# Side-chain replacements in a minibinder against a CoA-binding domain-containing protein

The target was a CoA-binding domain-containing protein from Lipomycetaceae.

Target sequence: MSIEPLRQFFSARVYAVVGASPDPTKYGNKVLKWYLYHKLPATGINPREVIIYGVQSLSSVSALLNQSGAEHISVSVITPPRVSEVLLKEINELGDKVKGVWFQPGSFDDATLDAARDGLNVIAGGRCILVEGENGLRAAANL

Starting binder sequence: MLERLDEILERAITNMGRLKEFMEEFQELAVSAVKEGEVSELDVFFLLAKHRKKLSEADREAFDKEFNRVMREVLFN

Predicted complex (target, then binder):
Amino acid sequence: MSIEPLRQFFSARVYAVVGASPDPTKYGNKVLKWYLYHKLPATGINPREVIIYGVQSLSSVSALLNQSGAEHISVSVITPPRVSEVLLKEINELGDKVKGVWFQPGSFDDATLDAARDGLNVIAGGRCILVEGENGLRAAANL
Amino acid sequence: MLERLDEILERAITNMGRLKEFMEEFQELAVSAVKEGEVSELDVFFLLAKHRKKLSEADREAFDKEFNRVMREVLFN
């Protein structure tokens, strides 16, 4: 597996964690914590507007992109496959502003992946940011 | 509990013709164990990832379909 998808993923300036949870026992909580530990500007996306690790969650990826003013965003996903599929409608409309979408294991099915537009940088298939994220950060930093 | 889960996965990867059978057994036990607080969602993930690393590329494709299904149930059931 090429490192280039991870390099592109970490070329963004802001990050969305769709499915982030204030519950520290949940996978989505751990993913958001990983970003913050590495000093990456990450925000949880969920329908409840809660504060997680001092960061106010937002209702959509588009809202985060607009609020931040960033040109590029990357997205980690920990949601049921049907929710992930709906999310891809928004992601597809954002076009090249999205540098990558990382589906954590359990967050996709074939219908989800079929919904991604051609050319979207999709990371899926047993891959987890908690395992590979540091290698991706190092690859992106070697510019 | 981690030992029981680990043994099921070891049998699954050493008998890929029965992969689905063993992974269904694994899923049932893992979902129950997470709900009871005996293991975490991450414990289940790392066990799956450990055994995935032992597989050839061809076998990983079949394993990953089951891996994804199991994690779907663990995370969202």
């Amino acid at each position: 597996m090429s490192i280039e998808p991870l390099r592109q993923f970490f070329s963004a300036r802001v990050y969305a964690v769709v499915g982030a949870s204030p519950d520290p026992t949940k996978y989505g909580n751990k993913v958001l914590k990983w970003y913050l530990y590495h000093k990456l500007p990450a925000t949880g996306i969920n329908p409840r507007e809660v504060i997680i690790y001092g960061v106010q969650s937002l209702s959509s990826v588009s809202a985060l992109l607009n609020q931040s003013g960033a040109e590029h965003i990357s997205v980690s996903v920990i949601t049921p496959p049907r929710v992930s599929e709906v999310l891809l409608k928004e992601i597809n409309e954002l076009g090249d502003k999205v540098k990558g979408v990382w589906f954590q294991p359990g967050s996709f099915d074939d219908a989800t992946l079929d919904a991604a537009r051609d050319g979207l940088n999709v990371i899926a298939g047993g891959r987890c940011i908690l395992v590979e994220g540091e290698n991706g950060l190092r690859a992106a930093a070697n510019l | 509990m981690l030992e029981r889960l680990d043994e099921i996965l070891e049998r699954a990867i050493t008998n890929m013709g029965r992969l689905k059978e063993f992974m269904e057994e694994f899923q049932e036990l893992a979902v129950s164990a997470v709900k009871e607080g005996e293991v975490s969602e991450l414990d289940v993930f790392f066990l799956l990832a450990k055994h995935r690393k032992k597989l050839s590329e061809a076998d990983r494709e079949a394993f990953d379909k089951e891996f994804n299904r199991v994690m779907r149930e663990v995370l969202f059931n």

All structures and binding effects described here were computed, not measured experimentally.

## 1. Binder positions 52 and 71

The first candidate changed arginine 52 to serine and methionine 71 to leucine. Arg52 had grazed target Gly126, and Met71 had rested against target Pro105. The pair appeared to impair predicted binding, so the starting design remained the incumbent.

Ser52 made no persistent contact. Leu71 still met the proline, but binder Phe67 no longer did. Shorter reach at 52 or disturbed packing around the branched leucine could have been responsible.

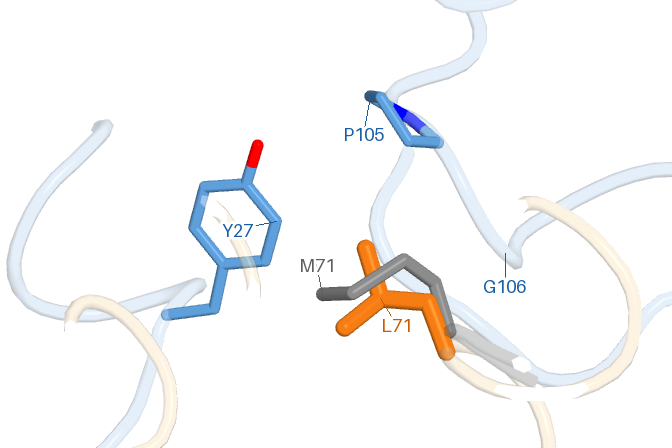
Methionine 71 to leucine, with the old side chain gray, the new one orange, and target Tyr27, Pro105 and Gly106 blue. In every panel, a dashed line is a polar contact in that particular model; the text goes by what most predictions agree on, which may be fewer bonds.

## 2. Binder position 76

Phenylalanine 76 to aspartate replaced a ring that lay against target Ile78, Thr79 and Pro80. We read the prediction as a loss for binding, and the incumbent stood.

Asp76 had no stable partner. A short, charged side chain was probably a poor substitute for a broad nonpolar face on this loop.

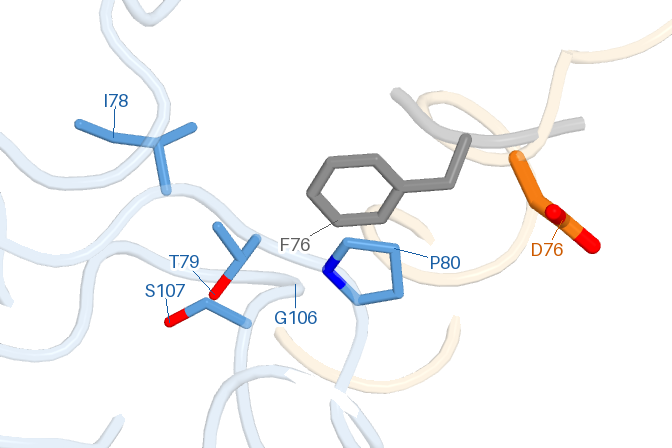
Phenylalanine 76 to aspartate, beside target Ile78, Thr79 and Pro80.

## 3. Binder positions 41 and 68

This candidate combined glutamate 41 to aspartate with asparagine 68 to serine. Glu41 had lain against target Lys26, forming a salt bridge, and hydrogen-bonded to the target's Tyr27 backbone. Asn68 had bonded to the target backbone at Gly106 and Phe108 while resting against the latter. The computed verdict was reduced binding, and neither replacement was kept.

Asp41 retained only the backbone bond, while Ser68 lost the bond to Phe108. Both shorter side chains plausibly lacked reach, although this candidate could not separate their effects.

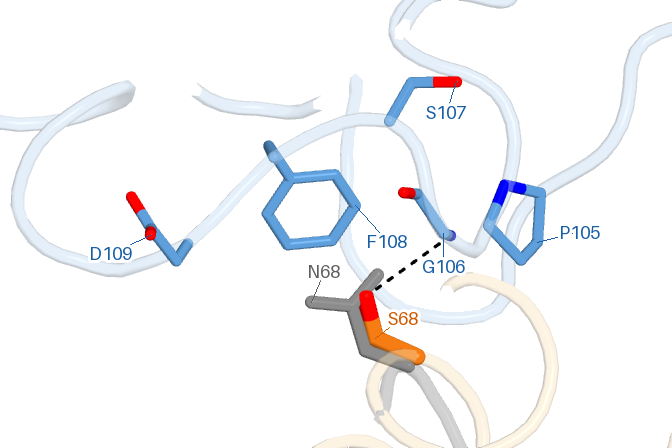
Asparagine 68 to serine, beside target Gly106, Ser107 and Phe108.

## 4. Binder positions 11 and 42

Arginine 11 to lysine accompanied leucine 42 to isoleucine. Arg11, in helix 1, had no lasting target contact, whereas Leu42, in helix 3, touched target Tyr27 and Lys30. The replacements appeared to improve predicted binding, and both entered the new incumbent.

Lys11 remained unengaged, Ile42 kept the same partners, and binder Phe46 now reached target Leu130. The altered branching at 42 may have helped helix 3 settle, but neither replacement was tested alone.

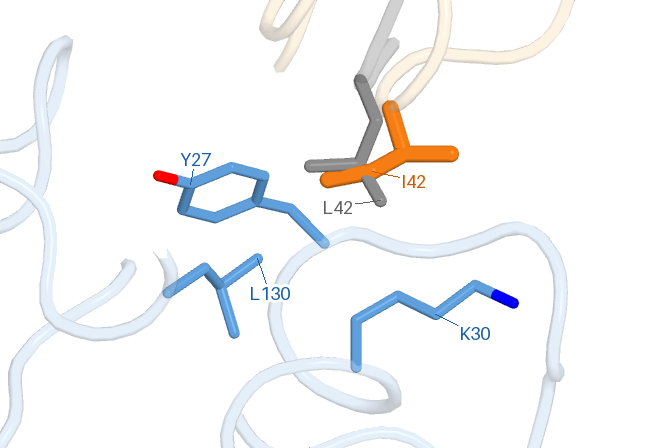
Leucine 42 to isoleucine, with target Tyr27, Lys30 and Leu130.

## 5. Binder position 68

Asparagine 68 to tyrosine exchanged the amide that bonded to the target's Gly106 and Phe108 backbone for a phenol. In our reading, this was a predicted loss for binding, and it was set aside.

Tyr68 touched target Phe108, Gly125 and Gly126, trading the original hydrogen bonds for one to the Gly125 backbone. Binder Met71 gained target Tyr27, but binder Phe46, Asp64 and Phe67 lost target Leu130, Gly125 and Pro105, respectively. The bulky ring probably unsettled the surrounding interface.

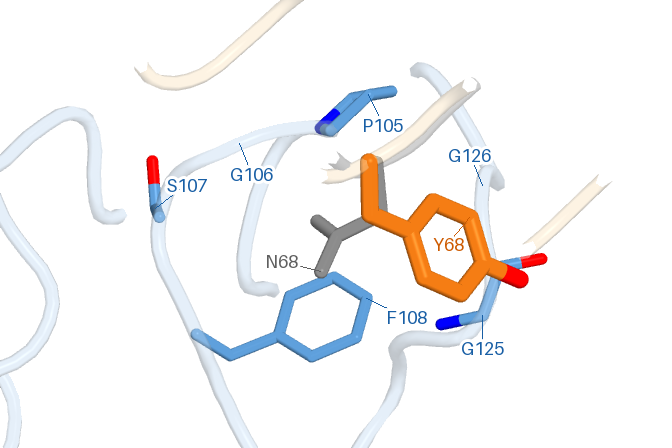
Asparagine 68 to tyrosine, with target Gly106, Phe108, Gly125 and Gly126.

## 6. Binder positions 46 and 68

Phenylalanine 46 to leucine was paired with asparagine 68 to valine. The former residues had touched target Leu130 and bonded to the target's Gly106 and Phe108 backbone, respectively. The verdict was reduced binding in the model, leaving the incumbent in place.

Leu46 disengaged, and binder Asp64 lost its packing against target Gly125. Val68 lay against target Phe108 and Gly125, but its side chain could not form hydrogen bonds. This fitted a preference for asparagine, though removing the ring at 46 may also have mattered.

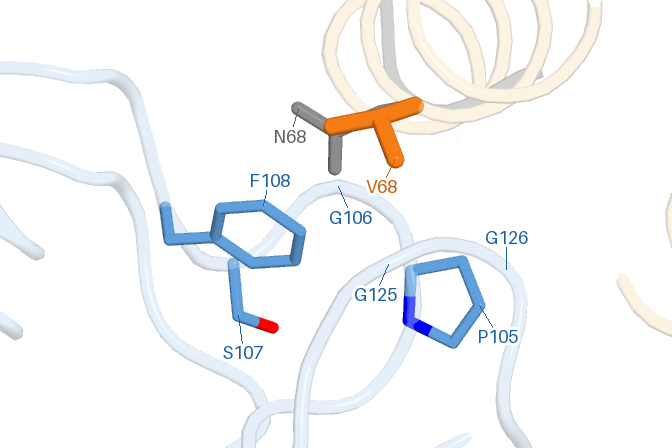
Asparagine 68 to valine, with target Gly106, Phe108 and Gly125.

## 7. Binder position 58

Alanine 58 to lysine altered a helix 4 residue with no regular target partner. It appeared to have essentially no effect on predicted binding and was not carried forward.

Lys58 likewise found no partner, suggesting that its added length and charge lay outside the interface.

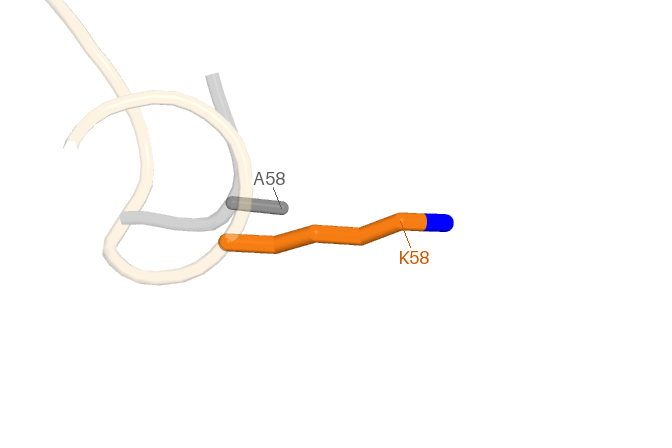
Alanine 58 to lysine, with no target residue near enough to be drawn.

## 8. Binder position 42

Isoleucine 42 to tryptophan enlarged the side chain touching target Tyr27 and Lys30. We took the computed result as a loss for binding, and Ile42 stayed.

Trp42 kept both partners and added target Leu130, while binder Phe46 lost that leucine and binder Asp64 lost target Gly125. The rigid indole may have gained its contact by displacing other parts of the binder.

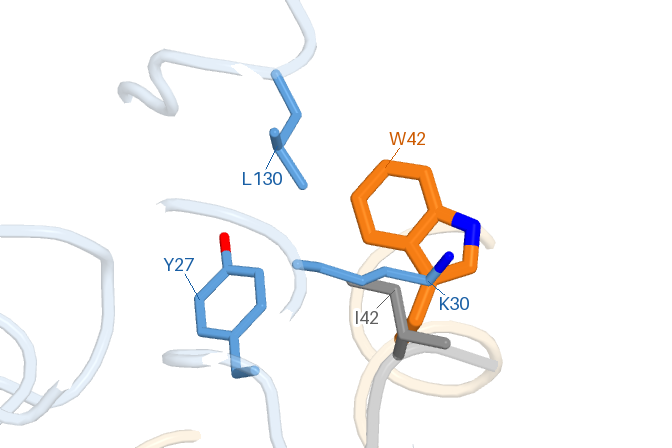
Isoleucine 42 to tryptophan, beside target Tyr27, Lys30 and Leu130.

## 9. Binder positions 42 and 57

This candidate changed isoleucine 42 to methionine and glutamate 57 to aspartate. Ile42 had contacted target Tyr27 and Lys30, while Glu57 had only brushed target Met1. The predicted verdict was improved binding, and the candidate became the incumbent.

Met42 held the same partners, Asp57 made no lasting contact, and binder Phe46 lost target Leu130. These contacts did not explain the gain. Flexible methionine may have fitted better, but its contribution was not isolated.

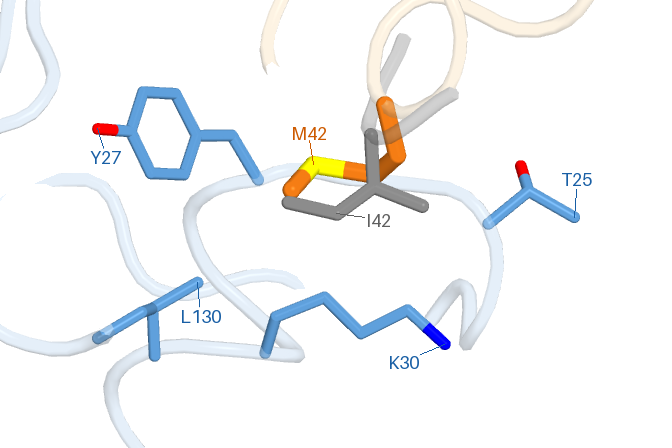
Isoleucine 42 to methionine, with target Thr25, Tyr27, Lys30 and Leu130.

## 10. Binder position 45

Phenylalanine 45 to leucine replaced a helix 3 ring that, in the incumbent, touched target Tyr27, Cys128 and Val131. It appeared to improve modelled binding, and Leu45 was carried forward.

Leu45 sat against target Tyr27 and Pro105, and binder Phe46 regained target Leu130. A smaller hydrophobic side chain probably suited this space, letting the neighbouring ring return to the target.

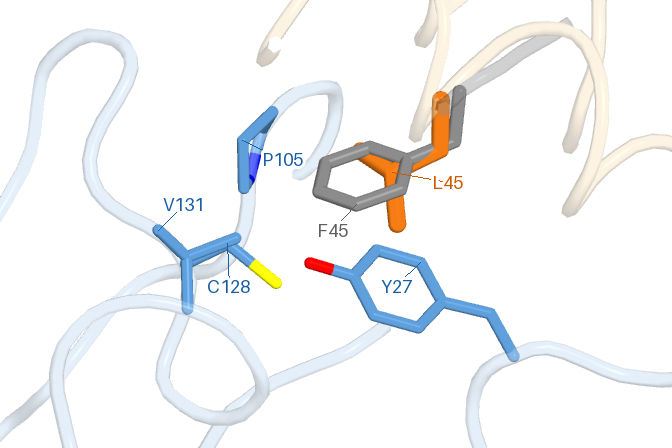
Phenylalanine 45 to leucine, among target Tyr27, Pro105, Cys128 and Val131.

## 11. Binder positions 41 and 45

Glutamate 41 to tyrosine was combined with leucine 45 to tyrosine. On the target, Glu41 had engaged Lys26 and the Tyr27 backbone, and Leu45 had touched Tyr27 and Pro105. As we read it, the pair was a large predicted loss for binding, and the incumbent stood.

Tyr41 lay against target Lys26, Tyr27 and Lys30 without the earlier polar bonds. Tyr45 met target Pro105 and Cys128 and bonded to the Gly126 backbone. Binder Met42 lost its partners, and binder Phe46 moved from target Leu130 to Val131, suggesting that the added rings crowded helix 3.

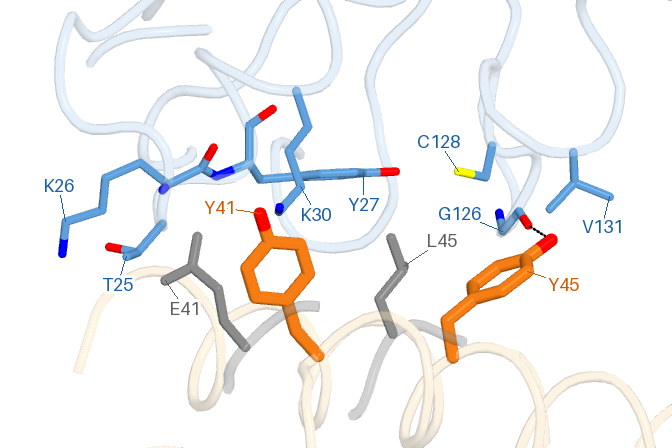
Glutamate 41 to tyrosine and leucine 45 to tyrosine, with target Lys26, Tyr27, Lys30, Gly126 and Cys128.

## 12. Binder positions 52 and 75

Arginine 52 to methionine accompanied leucine 75 to histidine. In the incumbent, Arg52 touched target Gly126 and bonded to its backbone, while Leu75 leaned on target Tyr27. The computed verdict was greatly reduced binding, and neither was retained.

Met52 kept the contact without the hydrogen bond, and His75 still met Tyr27. Binder Met42, Leu45 and Phe46 gained target Leu130, Cys128 and Val131, respectively, while binder Glu41 and Asp64 lost packing against target Lys26 and Gly126. The missing bond, or a polar ring replacing leucine, could have caused the decline.

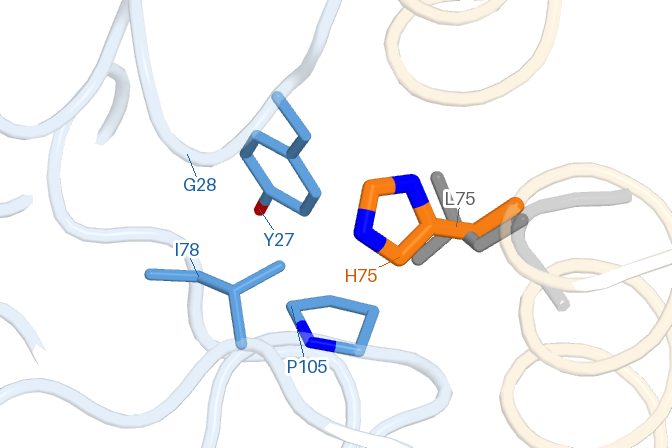
Leucine 75 to histidine, beside target Tyr27, Ile78 and Pro105.

## 13. Binder positions 52 and 72

Arginine 52 to glutamate and arginine 72 to glutamate reversed two charges. Arg52 had bonded to the target's Gly126 backbone; Arg72 had touched target Pro81 and Gly106 and bonded to the Phe108 backbone. The pair appeared to impair predicted binding severely and was not kept.

The binder could not be placed reliably, so its new contacts were unknown. Glutamate's shorter side chain and inability to donate hydrogen bonds offered a plausible explanation at either position.

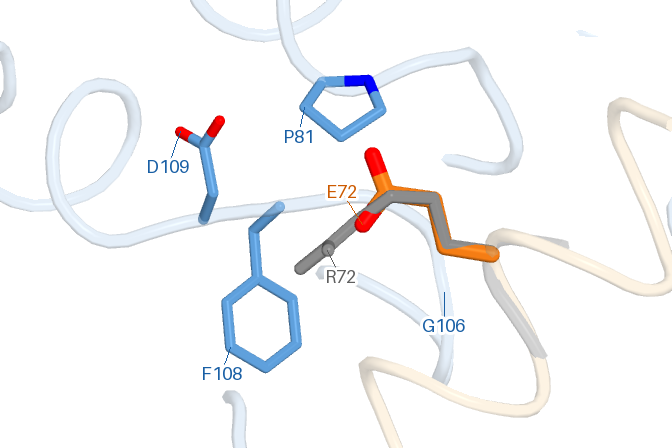
Arginine 72 to glutamate, overlaid on the earlier design's pose, with target Pro81, Gly106, Phe108 and Asp109.

## 14. Binder positions 45 and 76

This candidate changed leucine 45 to phenylalanine and phenylalanine 76 to valine. Leu45 had met target Tyr27 and Pro105, and Phe76 had covered target Ile78, Thr79 and Pro80. We saw the prediction as a large loss for binding, and the incumbent remained.

Phe45 returned to target Tyr27, Cys128 and Val131, binder Phe46 lost target Leu130, and Val76 made no stable contact. Candidate 10 had already favored leucine at 45, and valine was probably too short to cover the loop.

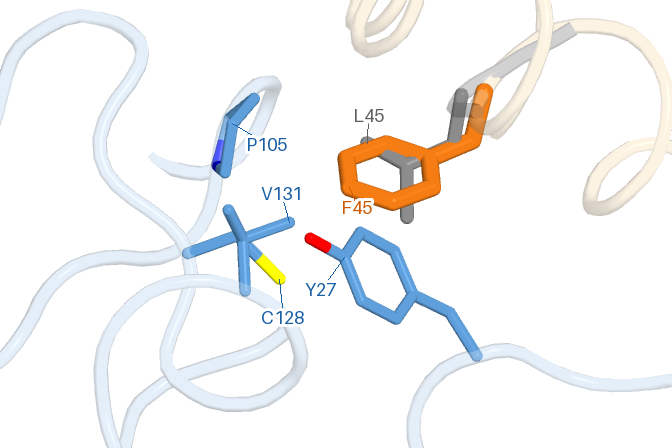
Leucine 45 to phenylalanine, among target Tyr27, Pro105, Cys128 and Val131.

## 15. Binder positions 41 and 45

Glutamate 41 to tyrosine was paired with leucine 45 to phenylalanine. Glu41 had made polar bonds with target Lys26 and Tyr27, and Leu45 had touched target Tyr27 and Pro105. The modelled verdict was sharply reduced binding, and both were set aside.

Tyr41 lay along target Thr25 to Tyr27, bonding to the backbone at either end, without a salt bridge. Phe45 touched target Cys128 and Val131. Binder Phe76 gained target Gly106, but binder Met42 and Phe46 lost target Tyr27 and Leu130, respectively. As in candidate 11, paired aromatic rings seemed to disrupt helix 3 packing.

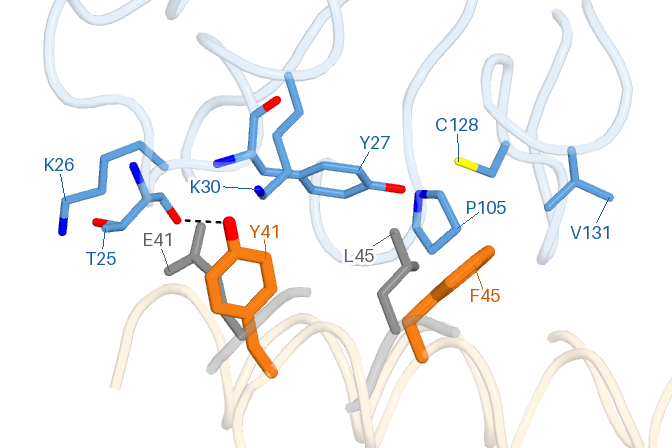
Glutamate 41 to tyrosine and leucine 45 to phenylalanine, with target Thr25, Lys26, Tyr27, Cys128 and Val131.

## 16. Binder position 41

Glutamate 41 to aspartate shortened the acid that paired with target Lys26 and bonded to the Tyr27 backbone. It appeared to leave predicted binding about the same, and Glu41 was retained.

Asp41 merely grazed target Thr25, while binder Phe46 and Phe76 gained target Val131 and Gly106, respectively. Either the salt bridge contributed little or the new packing compensated. By inference, Ser68 was the likelier liability in candidate 3.

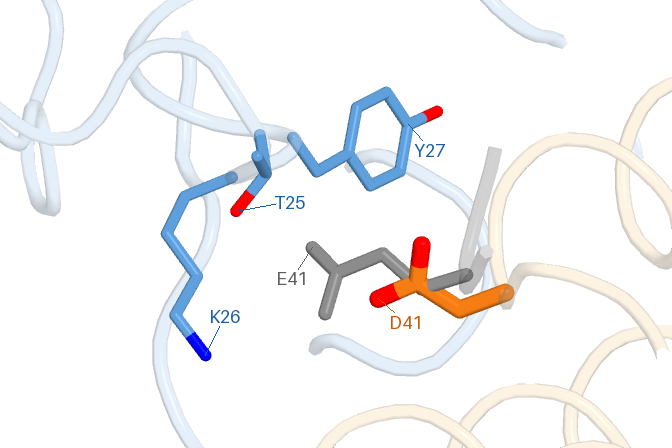
Glutamate 41 to aspartate, beside target Thr25, Lys26 and Tyr27.

## Final design and target preferences

Candidate 10 was the best overall, with a confidently modelled interface and far better predicted binding than the start. It carried Lys11, Met42, Leu45 and Asp57.

Final binder sequence: MLERLDEILEKAITNMGRLKEFMEEFQELAVSAVKEGEVSEMDVLFLLAKHRKKLSDADREAFDKEFNRVMREVLFN

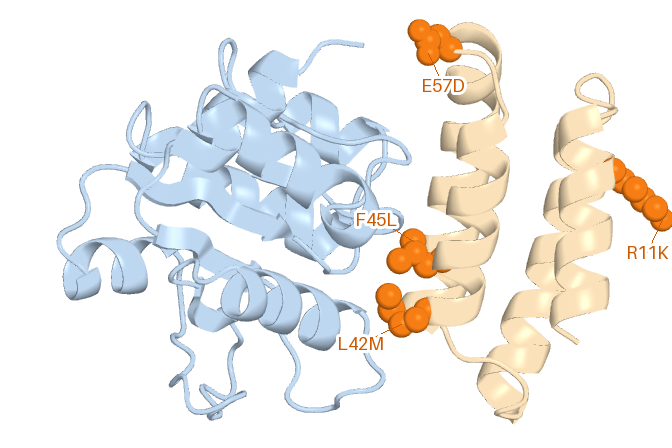
The final complex, with the target pale blue, the binder pale orange and side chains differing from the start as orange spheres.

Binder helices 3 and 4 carried the interface. On helix 3, the predictions favored moderately sized hydrophobic side chains: methionine at 42 against target Tyr27 and Lys30, and leucine at 45 against target Tyr27 and Pro105. Either acidic residue served at 41. The best design also kept Phe46 against target Leu130 and Arg52 bonded to the target's Gly126 backbone.

On helix 4, the predictions favored asparagine at 68 for the target's Gly106 and Phe108 backbone, and phenylalanine at 76 over target Ile78 to Pro80. Support for binder Met71, Arg72 and Leu75, like that for Met42, Phe46 and Arg52, came from paired replacements and was less direct. Binder Asp64 and Phe67 also contacted the target but were never varied.

The predictions disfavored aromatic bulk at 42, 45 and 68, paired rings at 41 and 45, small residues at 76, and combinations that removed the hydrogen-bond donors at 52, 68 or 72.